A lone tryptophan, the only one in its chain, marks the site we are looking at: a surface of helices and loops on a DUF2383 domain-containing protein from Mucilaginibacter.

Here is the target: MENTNDKLQEQLEHLLLICNDGIEGYRKAADKSKGIEFTTLFTDYVIQRTEYANELKAQIRQLGGDADNQTGGTLGTLHRLWIDIKYKLTNDEEHVALEACITGEKAAIASYDEVLQGDTLTPELRELLQDQRDGIERALIKAEQLLRVYS

And here is our starting design, a three-helix minibinder of 69 residues: SSDYIYALILFLFAFPTVLRAYGGKNAKKILEDFKQYVKDVVDDPEVIELMNDKLDEMYEFYLEYERRR

Predicted structure:
């Protein structure tokens, strides 16, 4: 039977997976971007998500969890896809990149909101996750503003 | 063929997040929606097939992860 700490640990691990997927995706996007505007955008997101991931790892360790657990097959699958796609693709579509960013950020916010609506959180952890969620929302708004320029 | 590698990379990284956030009963529909989006924005059939294969791999990994709760 699952207790509150086990449920909280599972929830934090879920948010950590989301942050780690974002770090890898945005790092690669920054590396491949043309021009300062997109490189800056994606690099800022890498920095933000790395900070959030480190905060989540600290909380998972406090619960006795393994904070060094990777997303497993997800990150490995994305790395292999990178290699396979690299030799096939020659198209640079800012609109598609922004659509993907917006899609991912909305899903991340939804996951944070699900945890924040529950009853597993201490006041300190609730404030931490709320701050992270609000930062992701600012990132979403920025991406949406850029999409309007490129639409 | 054009280079849309960074756009597709972001799309692929968003897919696992969307599955984790909204999946469950809707997971198969989410997969098909992502495949349709790839088909709509990518003009190279070889790239479409590669993307679809990787989306299928991620989907199967997601299903296995959900069974292990």
């Amino acid at each position: 039977m699952e207790n509150t700490n086990d449920k909280l640990q599972e929830q934090l691990e879920h948010l950590l997976l989301i942050c780690n997927d974002g770090i890898e995706g945005y790092r690669k996007a920054a590396d491949k971007s043309k021009g300062i505007e997109f490189t800056t955008l994606f690099t800022d997101y890498v920095i933000q998500r790395t900070e959030y991931a480190n905060e989540l790892k600290a909380q998972i360790r406090q619960l006795g969890g393994d904070a060094d657990n990777q997303t497993g097959g997800t990150l490995g699958t994305l790395h292999r896809l990178w290699i396979d796609i690299k030799y096939k693709l020659t198209n640079d579509e800012e609109h598609v990149a922004l659509e993907a960013c917006i899609t991912g950020e909305k899903a991340a916010i939804a996951s944070y909101d699900e945890v924040l609506q529950g009853d597993t959180l201490t006041p300190e952890l609730r404030e931490l996750l709320q701050d992270q969620r609000d930062g992701i929302e600012r990132a979403l708004i920025k991406a949406e503003q850029l999409l309007r320029v490129y639409s | 063929s054009s280079d849309y590698i960074y756009a597709l990379i972001l799309f692929l990284f968003a897919f696992p997040t969307v599955l984790r956030a909204y999946g469950g009963k809707n997971a198969k529909k989410i997969l098909e929606d992502f495949k349709q989006y790839v088909k709509d924005v990518v003009d190279d059939p070889e790239v479409i097939e590669l993307m679809n294969d990787k989306l299928d791999e991620m989907y199967e990994f997601y299903l296995e992860y959900e069974r292990r709760r």

Every structure and binding outcome here is a computed prediction, with nothing measured at the bench. Each trial makes substitutions in the best design so far, which we call the incumbent. At the outset, the binder has no reliable placement on the target.

## Trial 1: position 46

In the binder's third helix, p.Glu46Trp is predicted to disfavor binding to the target. An acid gives way to a bulky aromatic ring, but neither version docks convincingly, so no contacts explain the loss. We keep the starting design.

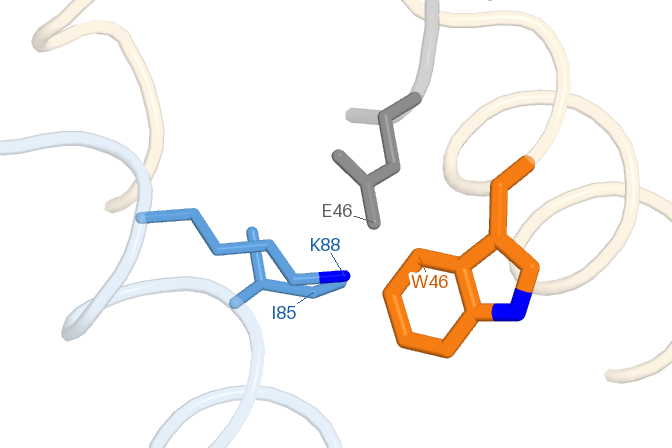
Here is p.Glu46Trp near target Ile85 and Lys88, with the old side chain gray, the new one orange and target residues blue. The close-ups each come from a single predicted structure, whose polar contacts are dashed; the text goes by what most predictions agree on, which may be fewer bonds.

## Trial 2: positions 7 and 46

Consider p.Ala7Glu/p.Glu46Val. Relative to the incumbent, predicted affinity is lowered. The binder's first helix gains a negative charge and its third loses one. Its placement stays uncertain, and we cannot say which substitution is responsible.

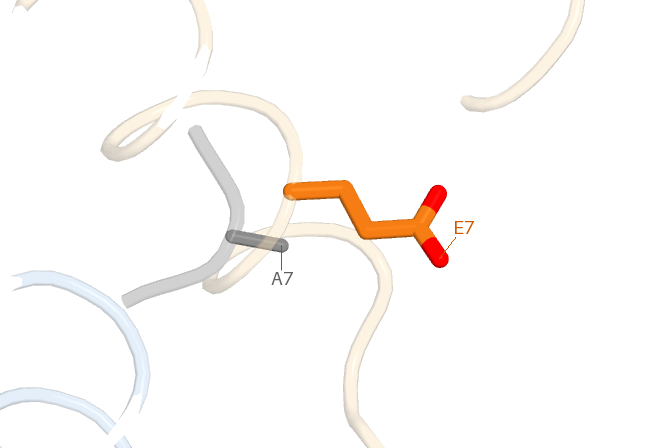
This view of p.Ala7Glu lays the old binder onto the new pose, with no target residue close enough to draw.

## Trial 3: positions 3 and 50

The binder with p.Asp3Asn/p.Leu50Lys is predicted to underperform the incumbent. Its opening loop loses a charge, while its third helix trades a hydrophobic side chain for a charged one. There is still no dependable interface to inspect.

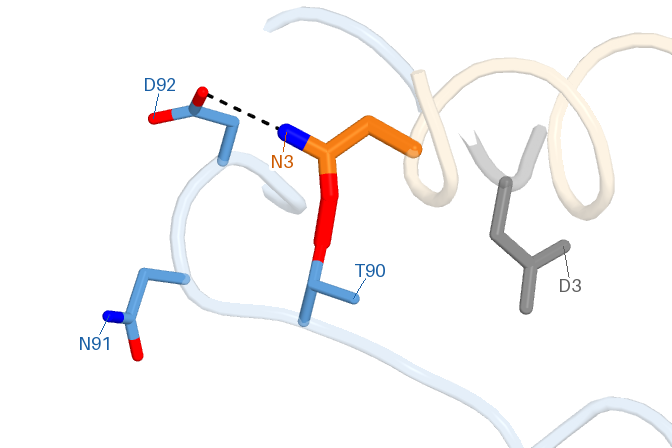
With the old binder laid onto the new pose, p.Asp3Asn appears beside target Thr90, Asn91 and Asp92.

## Trial 4: positions 4 and 37

Set p.Tyr4Phe/p.Tyr37Leu against the incumbent for predicted binding, and the advantage goes to the incumbent. Tyrosines in the binder's first and second helices lose their hydroxyls, and the second also loses its ring. Without a settled pose, the cause remains open.

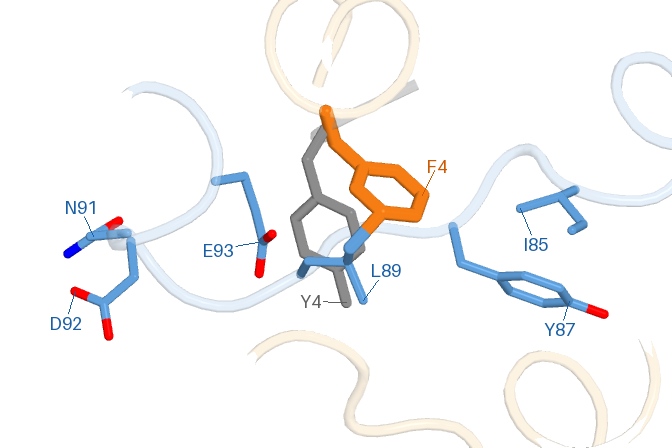
We see p.Tyr4Phe with target residues including Tyr87, Leu89 and Glu93.

## Trial 5: position 17

The p.Thr17Lys variant is built from the incumbent, and it is the weaker binder in the prediction. A short polar side chain in the first helix becomes long and positively charged. Neither version has contacts we can trust.

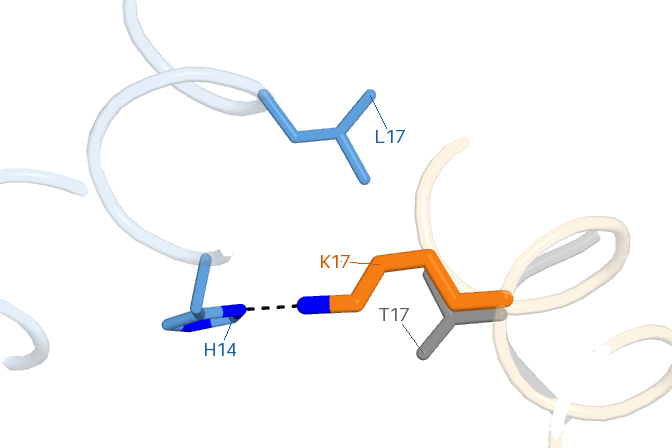
Target His14 and Leu17 accompany p.Thr17Lys, with the old binder superimposed on the new pose.

## Trial 6: position 21

Further along the binder's first helix, p.Ala21Phe is computed to disfavor binding. Phenylalanine offers much more hydrophobic surface than alanine, yet the binder still finds no clear seat on the target.

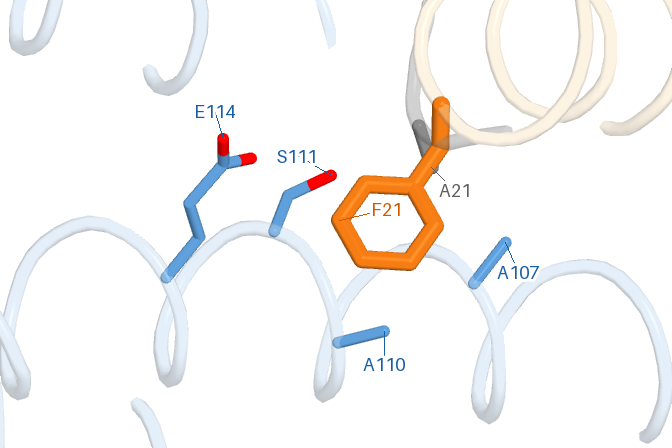
Here p.Ala21Phe is shown near target Ala107, Ala110, Ser111 and Glu114.

## Trial 7: positions 13 and 50

Consider p.Phe13Lys/p.Leu50His. Modelled affinity falls below the incumbent's. Hydrophobic residues in the binder's first and third helices both turn polar. That could affect folding or binding, but the unresolved docking cannot tell us which.

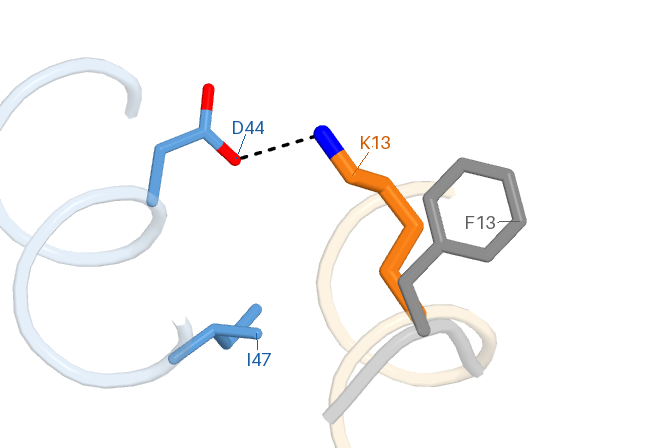
This overlay of the old binder on the new pose shows p.Phe13Lys near target Asp44 and Ile47.

## Trial 8: positions 13 and 58

The binder with p.Phe13Ile/p.Met58Arg is expected to underperform the incumbent. Its first helix exchanges a ring for a branched side chain, and its third gains a positive charge. Again there is no trustworthy pose to interpret, and the starting design stays.

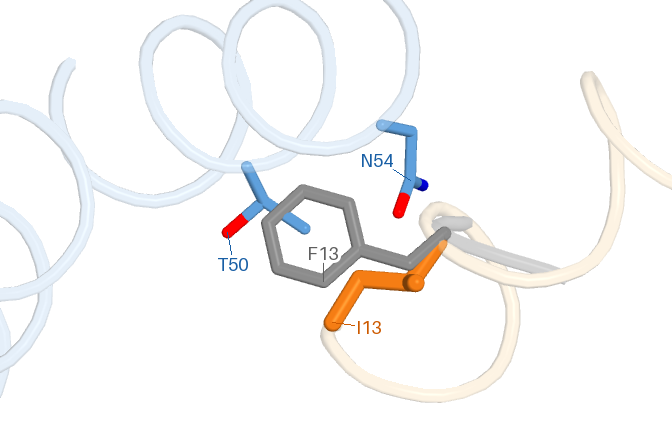
We see p.Phe13Ile near target Thr50 and Asn54, with the old binder laid onto the new pose.

## Trial 9: positions 9 and 34

For p.Ile9Val/p.Phe34Leu versus the incumbent, predicted binding favors the incumbent. Both substitutions shrink hydrophobic side chains, in the binder's first and second helices. Poorer packing is conceivable, but we have no reliable contacts to support it.

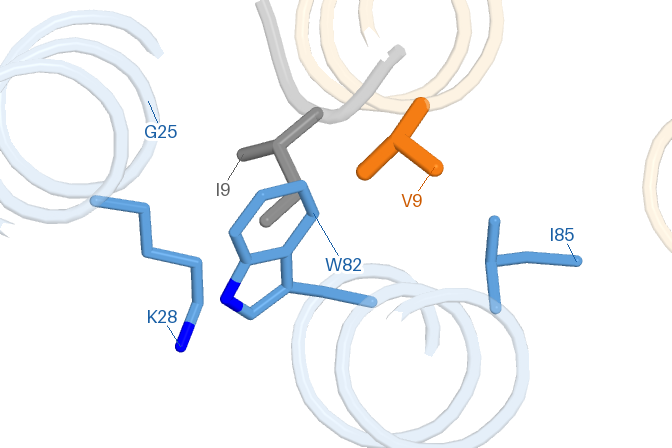
Here p.Ile9Val appears with target Gly25, Lys28, Trp82 and Ile85.

## Trial 10: position 3

The p.Asp3Asn variant, built from the incumbent, is predicted to be the far stronger binder. We now have a well-defined complex, in which Asn3, in the binder's opening loop, rests against target Asn91.

Asparagine is about the size of aspartate but carries no charge. On the target, Asn91 is followed by Asp92, Glu93 and Glu94, so the substitution plausibly removes repulsion from an acidic patch. Recall that it lost in trial 3 alongside p.Leu50Lys. That lysine evidently cancels the benefit, perhaps by disturbing the packing of the binder's helices. We carry Asn3 forward.

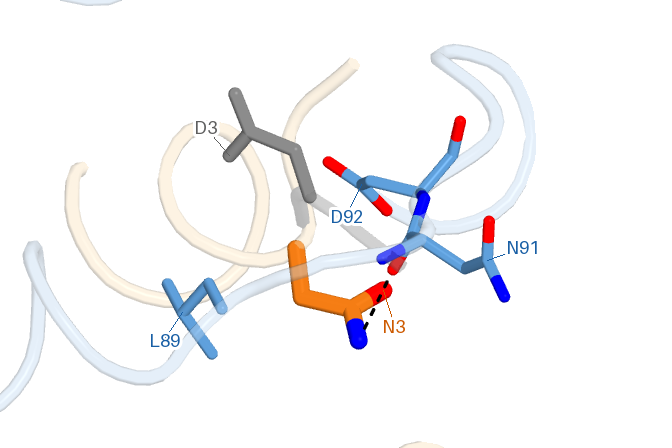
Target Leu89, Asn91 and Asp92 are drawn with p.Asp3Asn, the old binder overlaid on the new pose.

## Trial 11: positions 2 and 13

Within the binding region, p.Ser2Ala/p.Phe13Ile strongly disfavors predicted binding. In the incumbent, loop residue Ser2 only grazes target Asn91 and Asp92, whereas binder Phe13 lies against target Asp21, Gly22, Tyr26 and Gly104. The variant loses its defined placement altogether.

Glycines leave hollows on a helix surface that a broad ring can cover, so I suspect the loss of phenylalanine, although this pair cannot isolate it. We keep neither substitution.

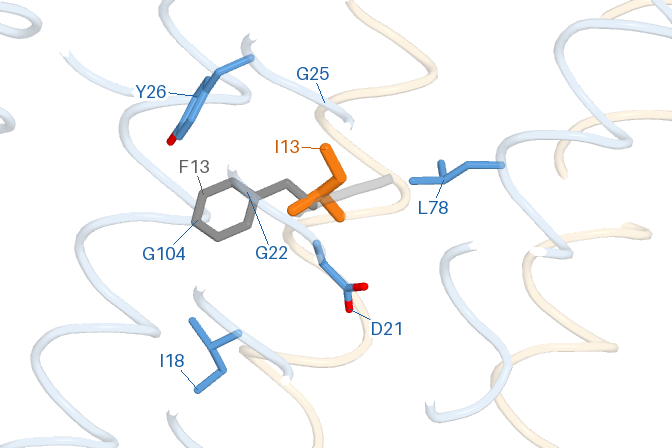
This is p.Phe13Ile among target residues including Asp21, Gly22, Tyr26 and Gly104.

## Trial 12: positions 6 and 58

Consider p.Tyr6Ala/p.Met58Leu. Relative to the incumbent, predicted affinity is greatly raised. In the binder's first helix, Tyr6 contacts target Ala97. Its replacement, Ala6, nestles against both Val96 and Ala97 and makes a hydrogen bond from its backbone to target Glu93. In the third helix, Met58 leans on target Leu78, while Leu58 merely brushes target Thr77.

Elsewhere, binder Arg20 gains a salt bridge with target Asp21, and the backbone of binder Val41 gains a hydrogen bond to target Thr90. Removing a bulky ring may let the helices sit closer, but the credit belongs to the pair. Both enter the incumbent.

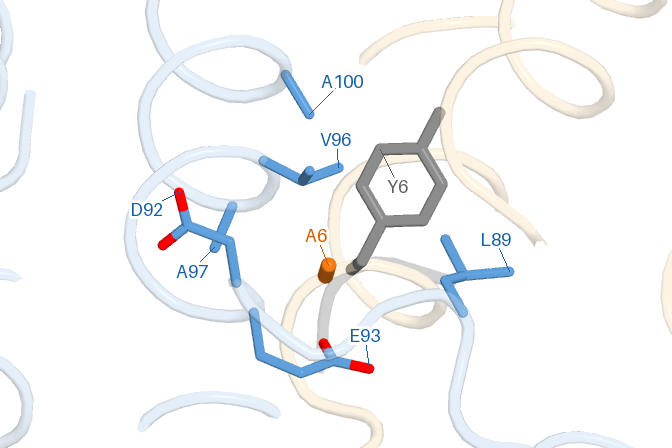
Here is p.Tyr6Ala with target residues including Glu93, Val96 and Ala97.

## Trial 13: position 11

The binder with p.Phe11Ile underperforms the incumbent by a wide margin in the prediction. Phe11, in the binder's first helix, makes only glancing contact with target Leu81, yet with isoleucine the whole placement becomes uncertain. So small a contact does not explain so large a loss. The incumbent stands.

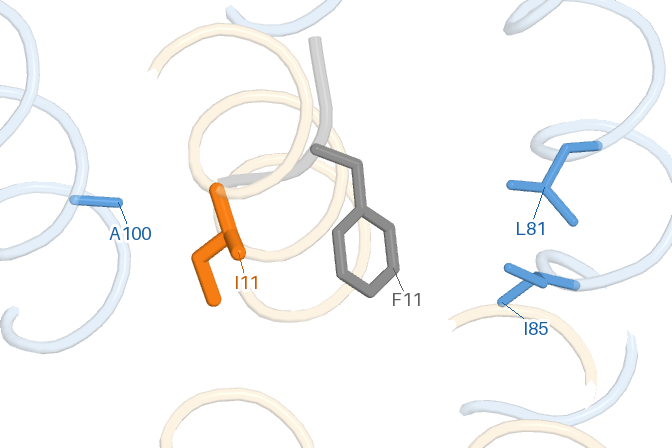
We see p.Phe11Ile near target Leu81, Ile85 and Ala100.

## Trial 14: positions 11 and 16

Set p.Phe11Ile/p.Pro16Asn against the incumbent for predicted binding, and the advantage goes to the variant. Where binder Phe11 skims target Leu81, Ile11 sits against target Val96. Where binder Pro16 skims target Asp21, Asn16 forms a hydrogen bond with target Thr74. Binder Asn3 also gains contact with target Lys34 and Phe38, while binder Arg20 loses its packing against target His14.

This variant differs from the previous one only by p.Pro16Asn, so that substitution rescues the design carrying Ile11. Proline lacks the backbone hydrogen that a helix uses for bonding, and replacing it may relax the first helix while adding a polar contact. We do not know how Asn16 would fare with Phe11. Both substitutions go forward.

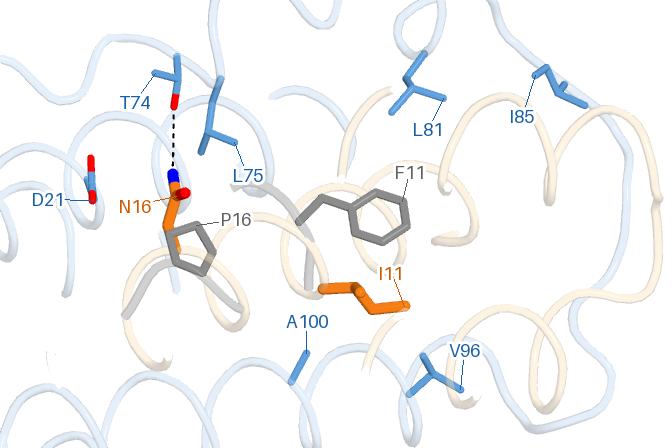
This view shows p.Phe11Ile/p.Pro16Asn with target residues including Asp21, Thr74, Leu81 and Val96.

## Trial 15: position 2

The p.Ser2Val variant is built from this incumbent, and it is modelled as the weaker binder. In the binder's opening loop, Ser2 lightly touches target Lys32, Lys34 and Glu93. Val2 presses against target Phe38, Glu93 and Glu94, with a hydrogen bond from its backbone to Glu94. Binder Ser1 and Asn3 also gain backbone-to-backbone hydrogen bonds with target Lys34 and Lys32, respectively.

But as Asn3 shifts onto Lys32, it gives up its hydrogen bond to the Lys34 backbone and its packing against Lys34 and Phe38. The old arrangement may be worth more than the added contacts. We keep Ser2.

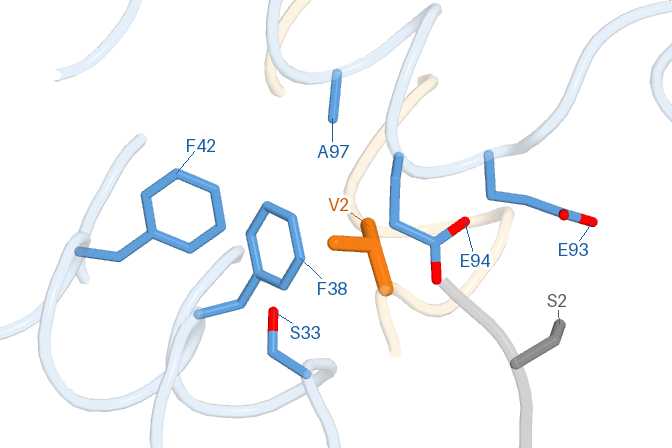
With the old binder laid onto the new pose, p.Ser2Val appears near target residues including Phe38, Glu93 and Glu94.

## Trial 16: position 12

In the binder's first helix, p.Leu12Arg is predicted to disfavor binding. Leu12 meets target Leu78, one hydrophobic side chain against another. Arg12 instead makes a hydrogen bond to the backbone of target Leu75. Meanwhile, target Thr74 loses both its hydrogen bond with binder Asn16 and its contact with binder Leu58. The new bond probably fails to repay those losses, and Leu12 stays.

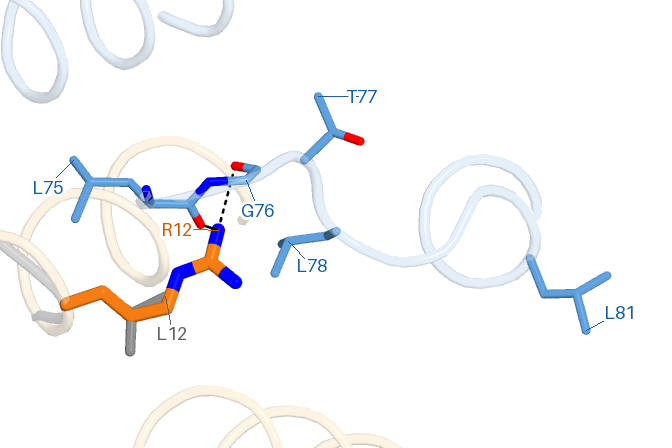
Here is p.Leu12Arg beside target residues including Leu75, Thr77 and Leu78.

## Trial 17: positions 10 and 44

Consider p.Leu10Phe/p.Asp44Val. Relative to the incumbent, computed affinity is sharply lowered. Leu10, in the binder's first helix, fits among target Tyr26, Ala29, Phe42 and Ala97. Phe10 keeps those neighbors and reaches Ala100 and Cys101 too. In a binder loop, Asp44 rests on target Tyr87, whereas Val44 scarcely reaches target Lys88.

Binder Asn3, Ala6 and Ile9 also lose their packing against target Lys34, Lys32 and Ala29, respectively. The larger ring may wedge the helix outward, though the loop substitution could share the blame. Neither is kept.

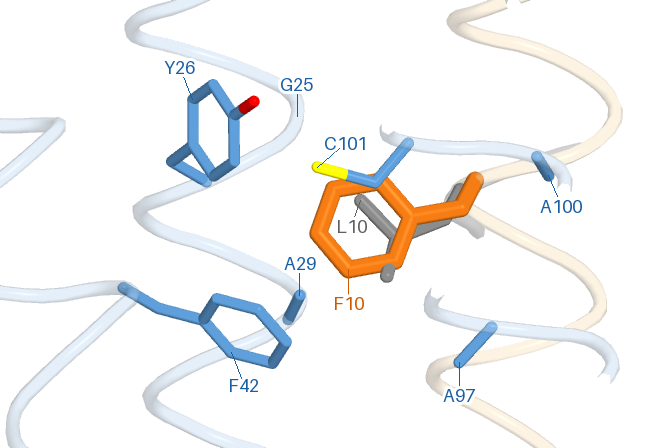
We see p.Leu10Phe among target residues including Tyr26, Ala29, Phe42, Ala97 and Cys101.

## What this target wants

The best design overall is the incumbent from trial 14, predicted to bind far better than the start. It carries p.Asp3Asn/p.Tyr6Ala/p.Phe11Ile/p.Pro16Asn/p.Met58Leu.

Here is its sequence: SSNYIAALILILFAFNTVLRAYGGKNAKKILEDFKQYVKDVVDDPEVIELMNDKLDELYEFYLEYERRR

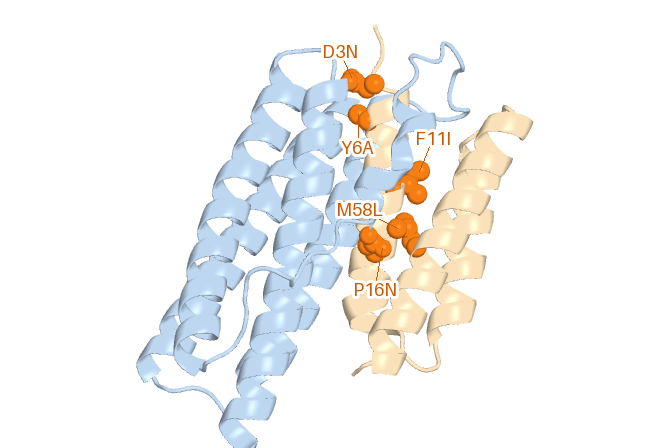
The whole final complex shows the target in pale blue and the binder in pale orange, with side chains that differ from the start as orange spheres.

The predictions favor an interface carried by a largely hydrophobic first helix, with side chains sized to their surroundings. Binder Ala6 sits close against target Ala29 and Lys32, binder Leu10 occupies the pocket by target Tyr26 and Phe42, and binder Phe13 covers target Gly22 and Gly104. Binder Ile11 and Leu12 meet target Val96 and Leu78, while binder Ile5 meets the target tryptophan we began with, Trp82.

Around that core, they favor well-placed polar groups: a neutral Asn3 bonding to target Lys34, Glu93 and Glu94, Asn16 bonding to target Thr74, and Arg20 pairing with target Asp21. The other helices lend support, with binder Val41 at target Thr90 and binder Leu58 at target Thr74 and Leu75.

In the binder, the predictions argue against aspartate at position 3, valine at 2, arginine at 12, lysine at 50, and isoleucine at 11 while proline remains at 16. Less certainly, because those substitutions came in pairs, they favor keeping position 6 small, avoiding extra bulk at 10 and preserving the aromatic ring at 13.